# Editing an antibody against a Pedobacter helix-turn-helix protein

The surface our antibody covers is mostly helical, with hydrophobic side chains lying among charged ones and acidic residues in the connecting loops. It belongs to a helix-turn-helix domain-containing protein from Pedobacter, and the sequence shown may be just one domain. Nobody has measured binding here: every structure and outcome is a computed prediction.

Target: MGEEMHYQLISERIRLKRIQLEITQEKMAAELKISISTYSKNEKNAKDIPLERFFHIAQLLDFPVEEIISQ

Starting Fv: VH: QVHLVQSGAEVKKPGASVKVSCKASGYTFTTGKIHWVRQAPGQRLEWMGWIKEALDLARYSQKFQDRVTITRDTSASTAYMELSSLRSEDTAVYYCALRMPSGFLYRPIIWGQGTMVTVSS VL: DIVMTQSPDSLAVSLGERATINCKSSQNLSFGGTNINYLAWYQQKPGQPPKLLFYWASRRESGVPDRFSGSGSGTDFTLTISSLQAEDVAVYYCHQYLTGRWTFGGGTKVEIK

Modelled complex:
Amino acid sequence: MGEEMHYQLISERIRLKRIQLEITQEKMAAELKISISTYSKNEKNAKDIPLERFFHIAQLLDFPVEEIISQ
Amino acid sequence: QVHLVQSGAEVKKPGASVKVSCKASGYTFTTGKIHWVRQAPGQRLEWMGWIKEALDLARYSQKFQDRVTITRDTSASTAYMELSSLRSEDTAVYYCALRMPSGFLYRPIIWGQGTMVTVSS
Amino acid sequence: DIVMTQSPDSLAVSLGERATINCKSSQNLSFGGTNINYLAWYQQKPGQPPKLLFYWASRRESGVPDRFSGSGSGTDFTLTISSLQAEDVAVYYCHQYLTGRWTFGGGTKVEIK
Repeated sequence: MGEEMHYQLISERIRLKRIQLEITQEKMAAELKISISTYSKNEKNAKDIPLERFFHIAQLLDFPVEEIISQ
Repeated sequence: QVHLVQSGAEVKKPGASVKVSCKASGYTFTTGKIHWVRQAPGQRLEWMGWIKEALDLARYSQKFQDRVTITRDTSASTAYMELSSLRSEDTAVYYCALRMPSGFLYRPIIWGQGTMVTVSS
Repeated sequence: DIVMTQSPDSLAVSLGERATINCKSSQNLSFGGTNINYLAWYQQKPGQPPKLLFYWASRRESGVPDRFSGSGSGTDFTLTISSLQAEDVAVYYCHQYLTGRWTFGGGTKVEIK
């Protein structure tokens, strides 16, 4: 419950920040060198994001990890 | 440490263009986002646009989008802002600012020293 | 765009007295269900770039004197100088960086009275 809800909050934050910065999932996927499908799944399921990719996403979105994971 | 050093002051005639440079010292240039902001005498700061190297992407203020172009030279760690069809109202100090992508307790924004552009006939 | 409104436009305060500067945003600057607000405060003296005082609304930048404080959340933010010093004469700006399309307050000129 708590942990799973926290991962869903992280997913929502990543998605909202990307939209606020006017960045498409296609652009994110291209820079991360992954498919659009993989990026879309990662954005919806932050628990499944590889650690290295998580930090790369944070950098691309100018979104400090402290803020992303904040409760 | 990251420092932003801008090109020197310029005097232009109406109708000309100006291109201001912003050189980042440090290794974070490719991961950060360079914003351009201007300030006319006695006025508030006014955002013009940004460029983010990692995304090969630029975005512009609606006010300036027809006249401003923001580019970069990654090998020189330098961003450029070019403003065309200059008018006297474009007389201002032009700043570059780096939005840091840091996920840690660092300050999010670093400013250049400013470049005075004077447009007069 | 997110509109930033500062008040007052100017403020005259005696040395050693409290100066209070308000900033309101047209949209909530907190993000993602957090209490983290994407608001910065700057001090600007003539001929100088803006000097960062606070980020995340209340996080003090290194070297900023303790007499300065930043507070507020959501749409309402305050910069307070608890005991005004002569060196604090400047224009102060608030800045939202929640979106990539930065917007700034109109500024508050603080003077000694």

Numbering runs sequentially along each chain. Antibody residues carry VH or VL, and all others belong to the target. Each round is compared with the reference, the best design up to that point.

## Round 1: VH G103D

Before we adopt VH G103D, is it predicted to hurt binding?

Result: No, it is essentially neutral, and the reference stays. In CDR-H3, the glycine makes a backbone-to-backbone hydrogen bond with V65, whereas the aspartate only grazes P64. That bond seems dispensable in this setting.

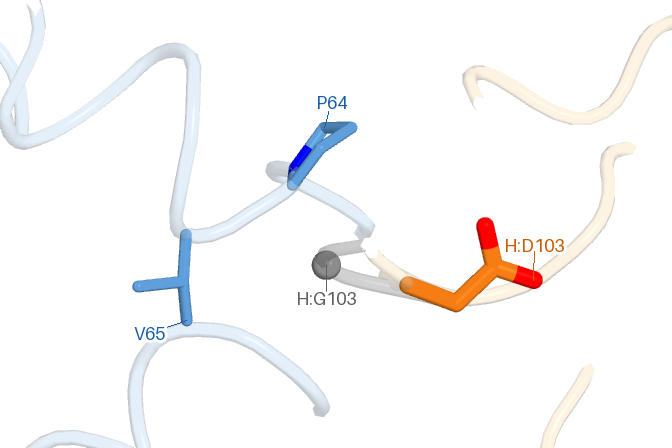
VH G103D near target P64 and V65, with the old side chain gray, the new one orange and target residues blue. Only one of the repeated predictions is pictured each time, with dashes for its possible hydrogen bonds; the discussion ignores those that don't recur across predictions.

## Round 2: VH D56M, VH L105F, VL Y38L and VL R101E

Assume these four edits go in together. Is binding predicted to drop?

Result: Yes, it drops, with no reliable pose, so we keep the reference. There, VH D56 (CDR-H2) and VH L105 (CDR-H3) just brush K27 and E66. VL Y38 (CDR-L1) hydrogen-bonds to E67, and VL R101 (CDR-L3) forms a salt bridge with E22. Leucine cannot make that hydrogen bond and glutamate would repel E22, but neither suspect is tested alone.

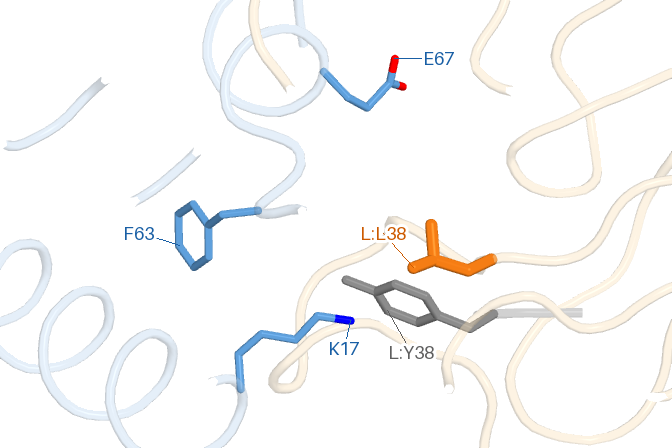
VL Y38L with target K17, F63 and E67.

## Round 3: VH S102P and VL F31A

If these two edits are the only differences, does predicted binding remain the same?

Result: No, it decreases, and the pair is dropped. The variant cannot be placed with confidence. In the reference, VL F31 of CDR-L1 nestles among R13, L16, K17, Q20 and F63, a patch alanine is too small to fill. VH S102 only skims P64, but proline could also distort CDR-H3, so the cause remains open.

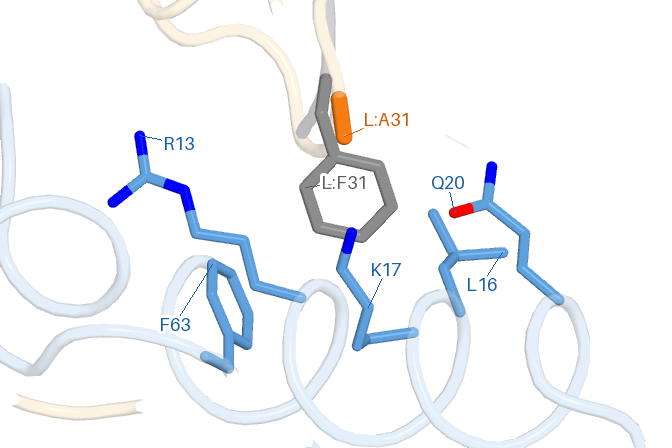
VL F31A laid onto the earlier pose, among target R13, L16, K17, Q20 and F63.

## Round 4: VH A54K, VL F31R, VL G32W and VL I36N

Would swapping the reference for this variant improve predicted binding?

Result: No, it is a setback with no dependable pose, and the reference stands. VH A54 in CDR-H2 originally grazes E31 and L60. In CDR-L1, VL F31 fills its patch, the VL G32 backbone bonds to R13, and VL I36 rests on E67. An arginine beside R13 and K17 could be repelled, though any of the four edits may contribute.

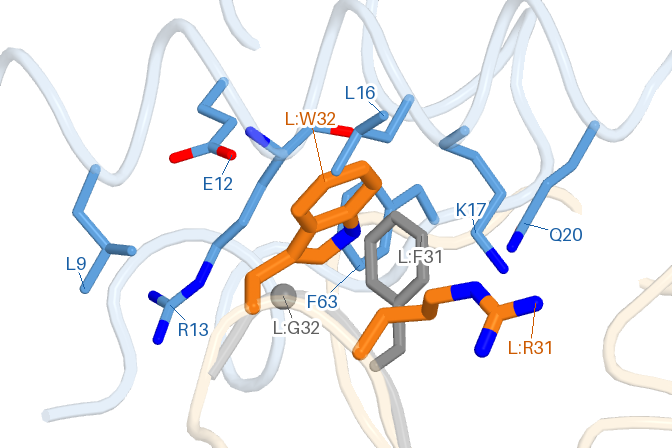
VL G32W and VL F31R laid onto the earlier pose, near target R13, L16, K17 and F63.

## Round 5: VH L105S

Before we commit to VH L105S, do you expect it to hurt binding?

Result: No, it is predicted to help, and it becomes the reference. Leucine and serine alike make only slight contact with E66. The gains come elsewhere in CDR-H3: VH P101 now leans on D62, and VH F104 on E66 and E67. Perhaps a small polar side chain lets the loop settle against this acidic stretch.

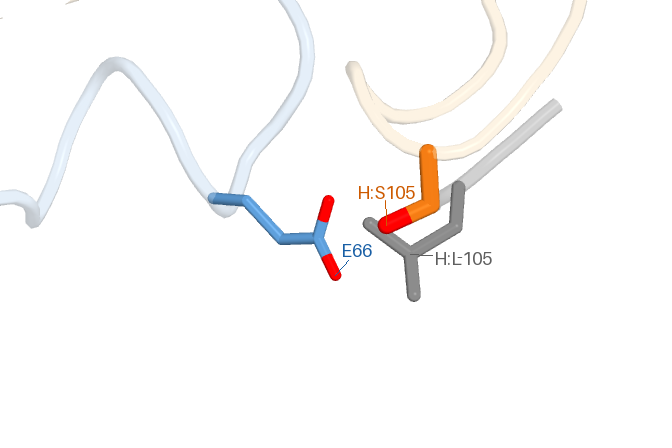
VH L105S beside target E66.

## Round 6: VH T31A

Suppose we introduce VH T31A. Is binding predicted to fall?

Result: No, it stays level, and the edit is left behind. This CDR-H1 position trades a faint contact with Q59 for one with D62. The VH G32 backbone gains a bond to D62 and VH K33 reaches L21, while VL W56 leaves E67. The threonine appears to contribute little.

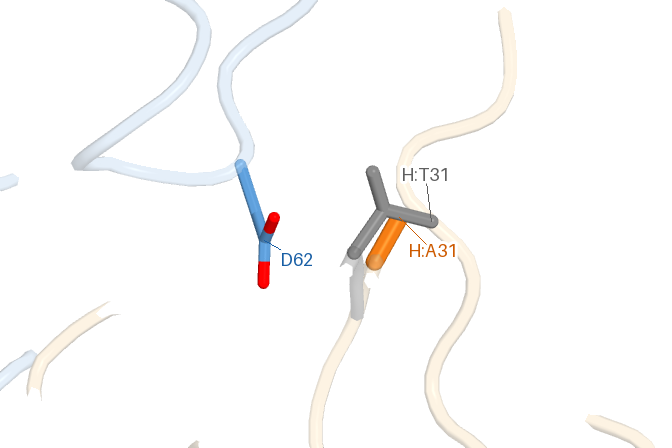
VH T31A near target D62, with the old binder laid onto the new pose.

## Round 7: VH L55G and VH S105Y

With only these two edits, would modelled binding be unchanged?

Result: No, it would decrease sharply, so the reference holds. No trustworthy pose emerges. In the reference, VH L55 of CDR-H2 lies against I23, K27, E31 and L60, and its backbone bonds to K27. Glycine removes that hydrophobic side chain, while tyrosine restores bulk at VH 105, near E66. Either could be costly.

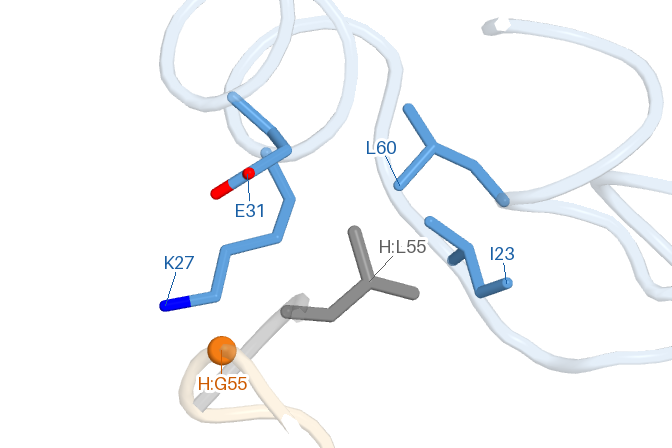
VH L55G laid onto the earlier pose, with target I23, K27, E31 and L60.

## Round 8: VL G32E

Would the VL G32E variant be a predicted improvement on the reference?

Result: No, it is a lateral change, and we do not keep it. The glycine's backbone bond to R13 gives way to glutamate lying along R13 and L16, close to the like charge of E12. VH F104 also leaves E66, and VL W56 leaves E67, while VL R101 presses closer to E22. Gains and losses plausibly cancel.

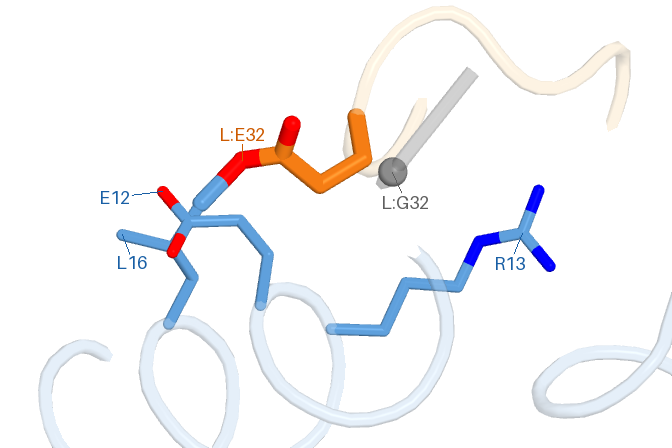
VL G32E with target E12, R13 and L16.

## Round 9: VL F31W

Before we accept VL F31W, is it predicted to harm binding?

Result: Yes, binding suffers badly, and phenylalanine stays. Its contacts with R13, L16, K17, Q20 and F63 have no counterpart we can inspect, because the variant's pose is uncertain. This time the position is tested alone. Tryptophan is aromatic too, so the site seems to demand a particular size and shape.

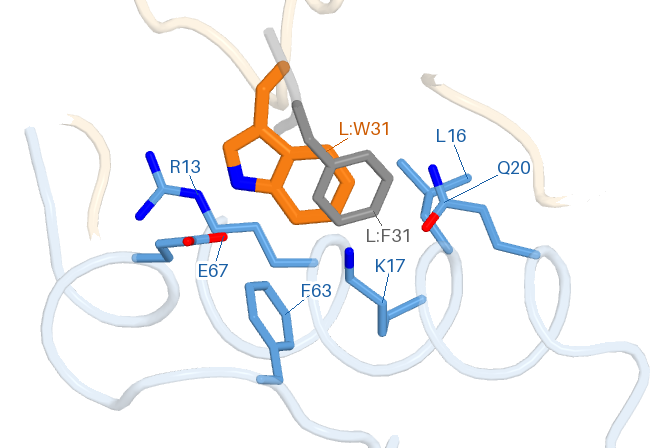
VL F31W with target R13, L16, K17, Q20, F63 and E67.

## Round 10: VH K33R

Assume VH K33R is introduced. Is binding predicted to drop?

Result: No, it rises greatly, giving us a new reference. In CDR-H1, lysine forms a salt bridge with D62. Arginine keeps that bridge and also lies against L21. Its longer side chain and flat, charged tip probably let it serve an acidic and a hydrophobic neighbor at once.

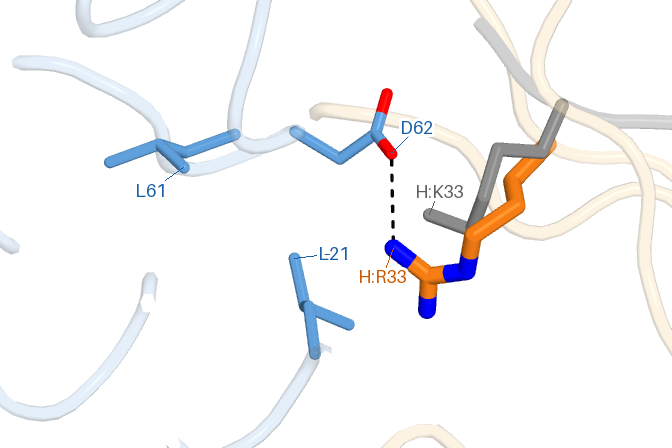
VH K33R with target L21, L61 and D62.

## Round 11: VH R33K and VL G32N

If this pair is all that differs, does predicted binding hold steady?

Result: No, it decreases steeply, and neither edit is kept. Lysine retains the D62 bridge but loses L21. Asparagine touches L16 in place of the glycine's backbone bond to R13. Given round 10, undoing the arginine is the likely main cause, although the asparagine's share is unknown.

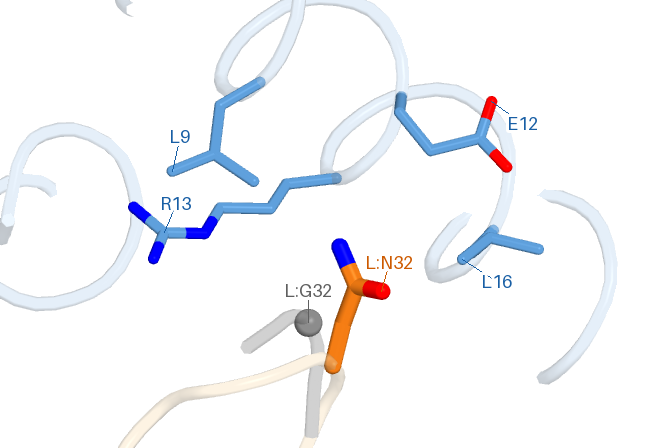
VL G32N with target L9, E12, R13 and L16.

## Round 12: VH S102T and VL I36R

Would exchanging the reference for this double variant improve predicted binding?

Result: Yes, it is an improvement, and both edits go forward. Threonine in CDR-H3 skims P64 and E67 just as serine does. In CDR-L1, arginine gives up isoleucine's contact with E67 and finds no steady partner, while VL Y38 gains a hydrogen bond to K17. Positive charge near an acidic patch may help, but the contacts do not clearly explain the gain or assign it to either edit.

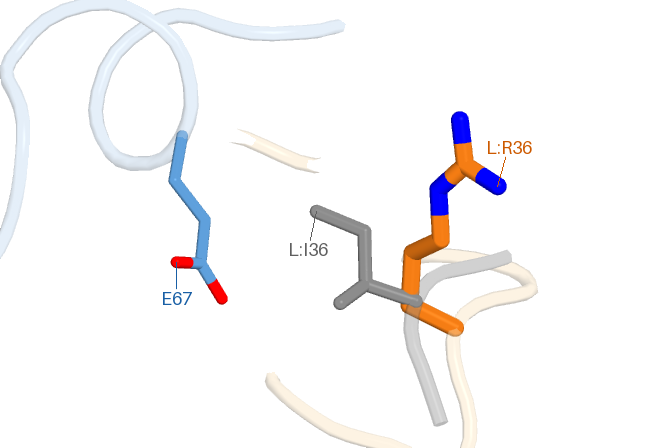
VL I36R near target E67.

## Round 13: VH A54S

Before we take on VH A54S, is it expected to weaken binding?

Result: No, it is essentially neutral, and alanine stays. Both small residues sit at the fringe of E31 and L60 in CDR-H2. VH K52 gains a bond to the L60 backbone, and VL R36 a salt bridge with E66, yet added contacts evidently need not mean a better design.

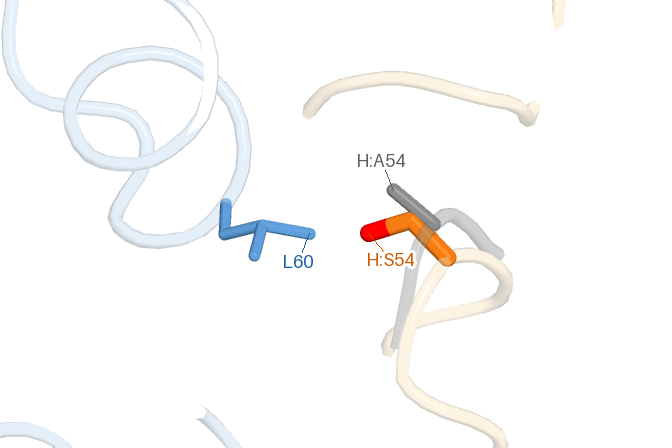
VH A54S beside target L60.

## Round 14: VH P101S

Say we make VH P101S. Is binding predicted to decline?

Result: No, it stays level, so the reference is unchanged. Proline in CDR-H3 rests against D62, whereas serine hydrogen-bonds to D62 and to the backbone of Q59. VH F104 gains a backbone bond with V65, but the bonds from VH G32 to D62 and VL Y38 to K17 disappear. These and other shifts look like an even trade.

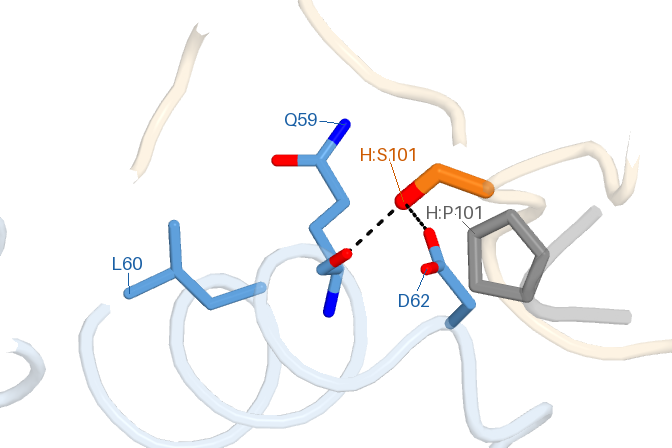
VH P101S with target Q59, L60 and D62, the old binder laid onto the new pose.

## Round 15: VH K52N

If VH K52N is the sole difference, does predicted binding remain the same?

Result: No, it decreases a great deal, and lysine is retained. From CDR-H2, lysine bridges to D62, bonds to the Q59 backbone and lies against L60. Asparagine, shorter and neutral, merely grazes I23. VH G32 and VH P101 lose their hold on D62 as well, suggesting that the lysine organizes this whole region.

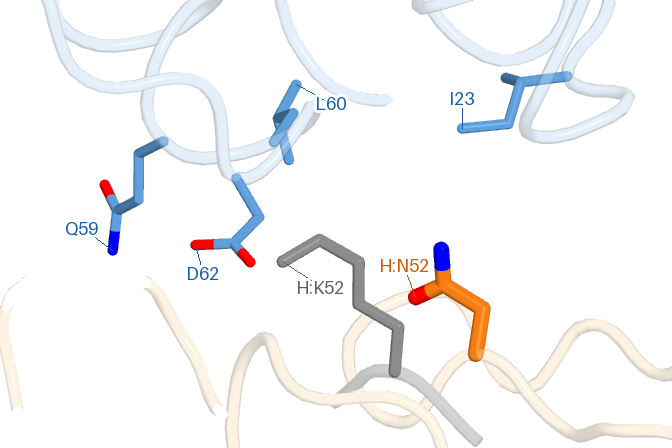
VH K52N with target I23, Q59, L60 and D62.

## Round 16: VH R99G and VH G103L

Would replacing the reference with this variant improve modelled binding?

Result: No, it is a sideways move, and the pair is set aside. In CDR-H3, neither arginine nor glycine at VH 99 has a steady partner here. At VH 103, glycine's light touch on P64 and E66 becomes a leucine seated against A58 and Q59. VL G100 loses its backbone bond with Q20, which may offset that added contact.

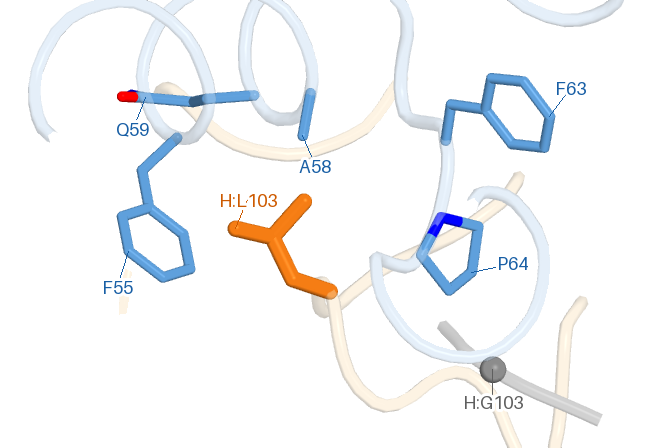
VH G103L with target F55, A58 and Q59, the old binder laid onto the new pose.

## Round 17: VH P101S, VH G103L, VL S30E and VL E61A

Before we adopt these four edits, are they predicted to hurt binding?

Result: No, they help, and all four enter the reference. Serine at VH 101 again replaces proline's contact with bonds to D62 and the Q59 backbone. Leucine at VH 103 goes beyond glycine's light touch, meeting F55 and Q59 and bonding backbone to backbone with V65. VL 30 (CDR-L1) and VL 61 (CDR-L2) have no steady contact before or after.

New bonds also join VH R99 to the D62 backbone, the VH F104 backbone to that of E66, and the VL G33 backbone to R13, while VH G32 releases D62. The two CDR-H3 edits may cooperate, but they are never tested as a pair alone.

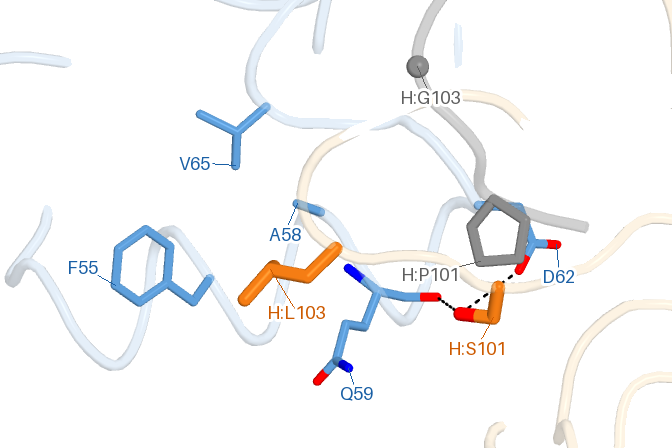
VH G103L and VH P101S with target F55, Q59, D62 and V65, the old binder laid onto the new pose.

## Round 18: VL G33K

Assume we add VL G33K. Is binding predicted to drop?

Result: No, it stays level, and glycine remains. The backbone bond from this CDR-L1 position to R13 survives, lysine adds contact with L9, and VH F104 settles against E66. Because that bond uses the main chain, the side chain may have some freedom.

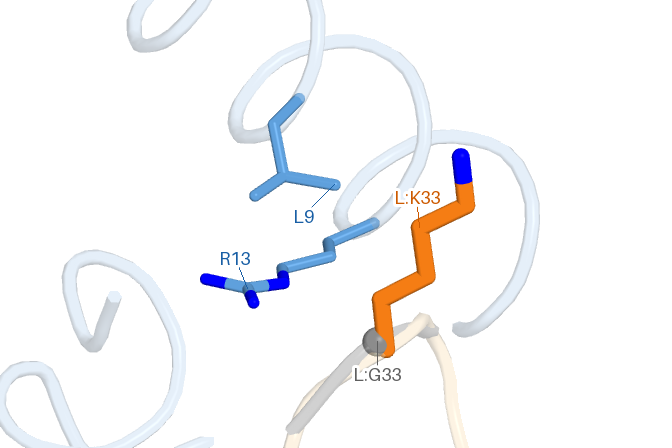
VL G33K with target L9 and R13.

## The final design

The best design is the reference from round 17. It carries VH K33R, VH P101S, VH S102T, VH G103L, VH L105S, VL S30E, VL I36R and VL E61A. Its predicted binding is far better than the starting design's, and its interface is modelled with confidence.

Final Fv: VH: QVHLVQSGAEVKKPGASVKVSCKASGYTFTTGRIHWVRQAPGQRLEWMGWIKEALDLARYSQKFQDRVTITRDTSASTAYMELSSLRSEDTAVYYCALRMSTLFSYRPIIWGQGTMVTVSS VL: DIVMTQSPDSLAVSLGERATINCKSSQNLEFGGTNRNYLAWYQQKPGQPPKLLFYWASRRASGVPDRFSGSGSGTDFTLTISSLQAEDVAVYYCHQYLTGRWTFGGGTKVEIK

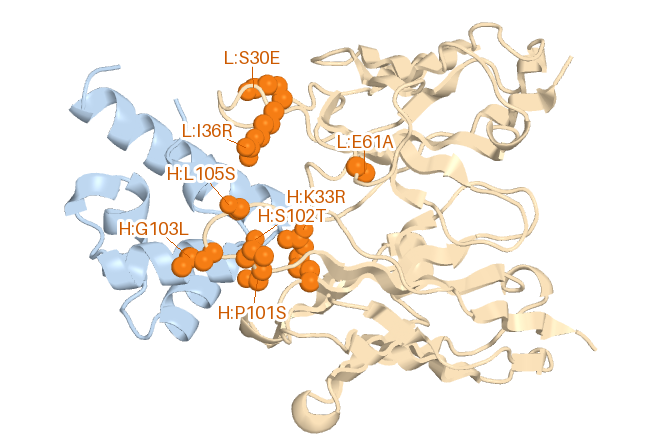
The whole final complex, with the target pale blue, the binder pale orange and side chains that differ from the start as orange spheres.

## What does this target want from a binder?

Above all, the predictions favor long, positive side chains around D62: arginine at VH 33, which also reaches L21, and lysine at VH 52, which also reaches Q59 and L60. They likewise favor phenylalanine at VL 31, among R13, L16, K17, Q20 and F63. Single edits support all three choices.

Evidence from combined edits and modelled contacts favors leucine at VH 55 against I23 and L60, and leucine at VH 103 against F55, alongside serine at VH 101. On the same weaker footing, the acidic surface suits VL R101 at E22, VL Y38 at E67, and VL R36, which bridges to E66 and E67 in the final model. At VH 105, serine is preferred to leucine.

The predictions argue against tryptophan at VL 31, a short neutral residue at VH 52 and a return to lysine at VH 33. Less firmly, they discourage shrinking VL F31 or VH L55, adding bulk at VH 105, and placing negative charge opposite E22.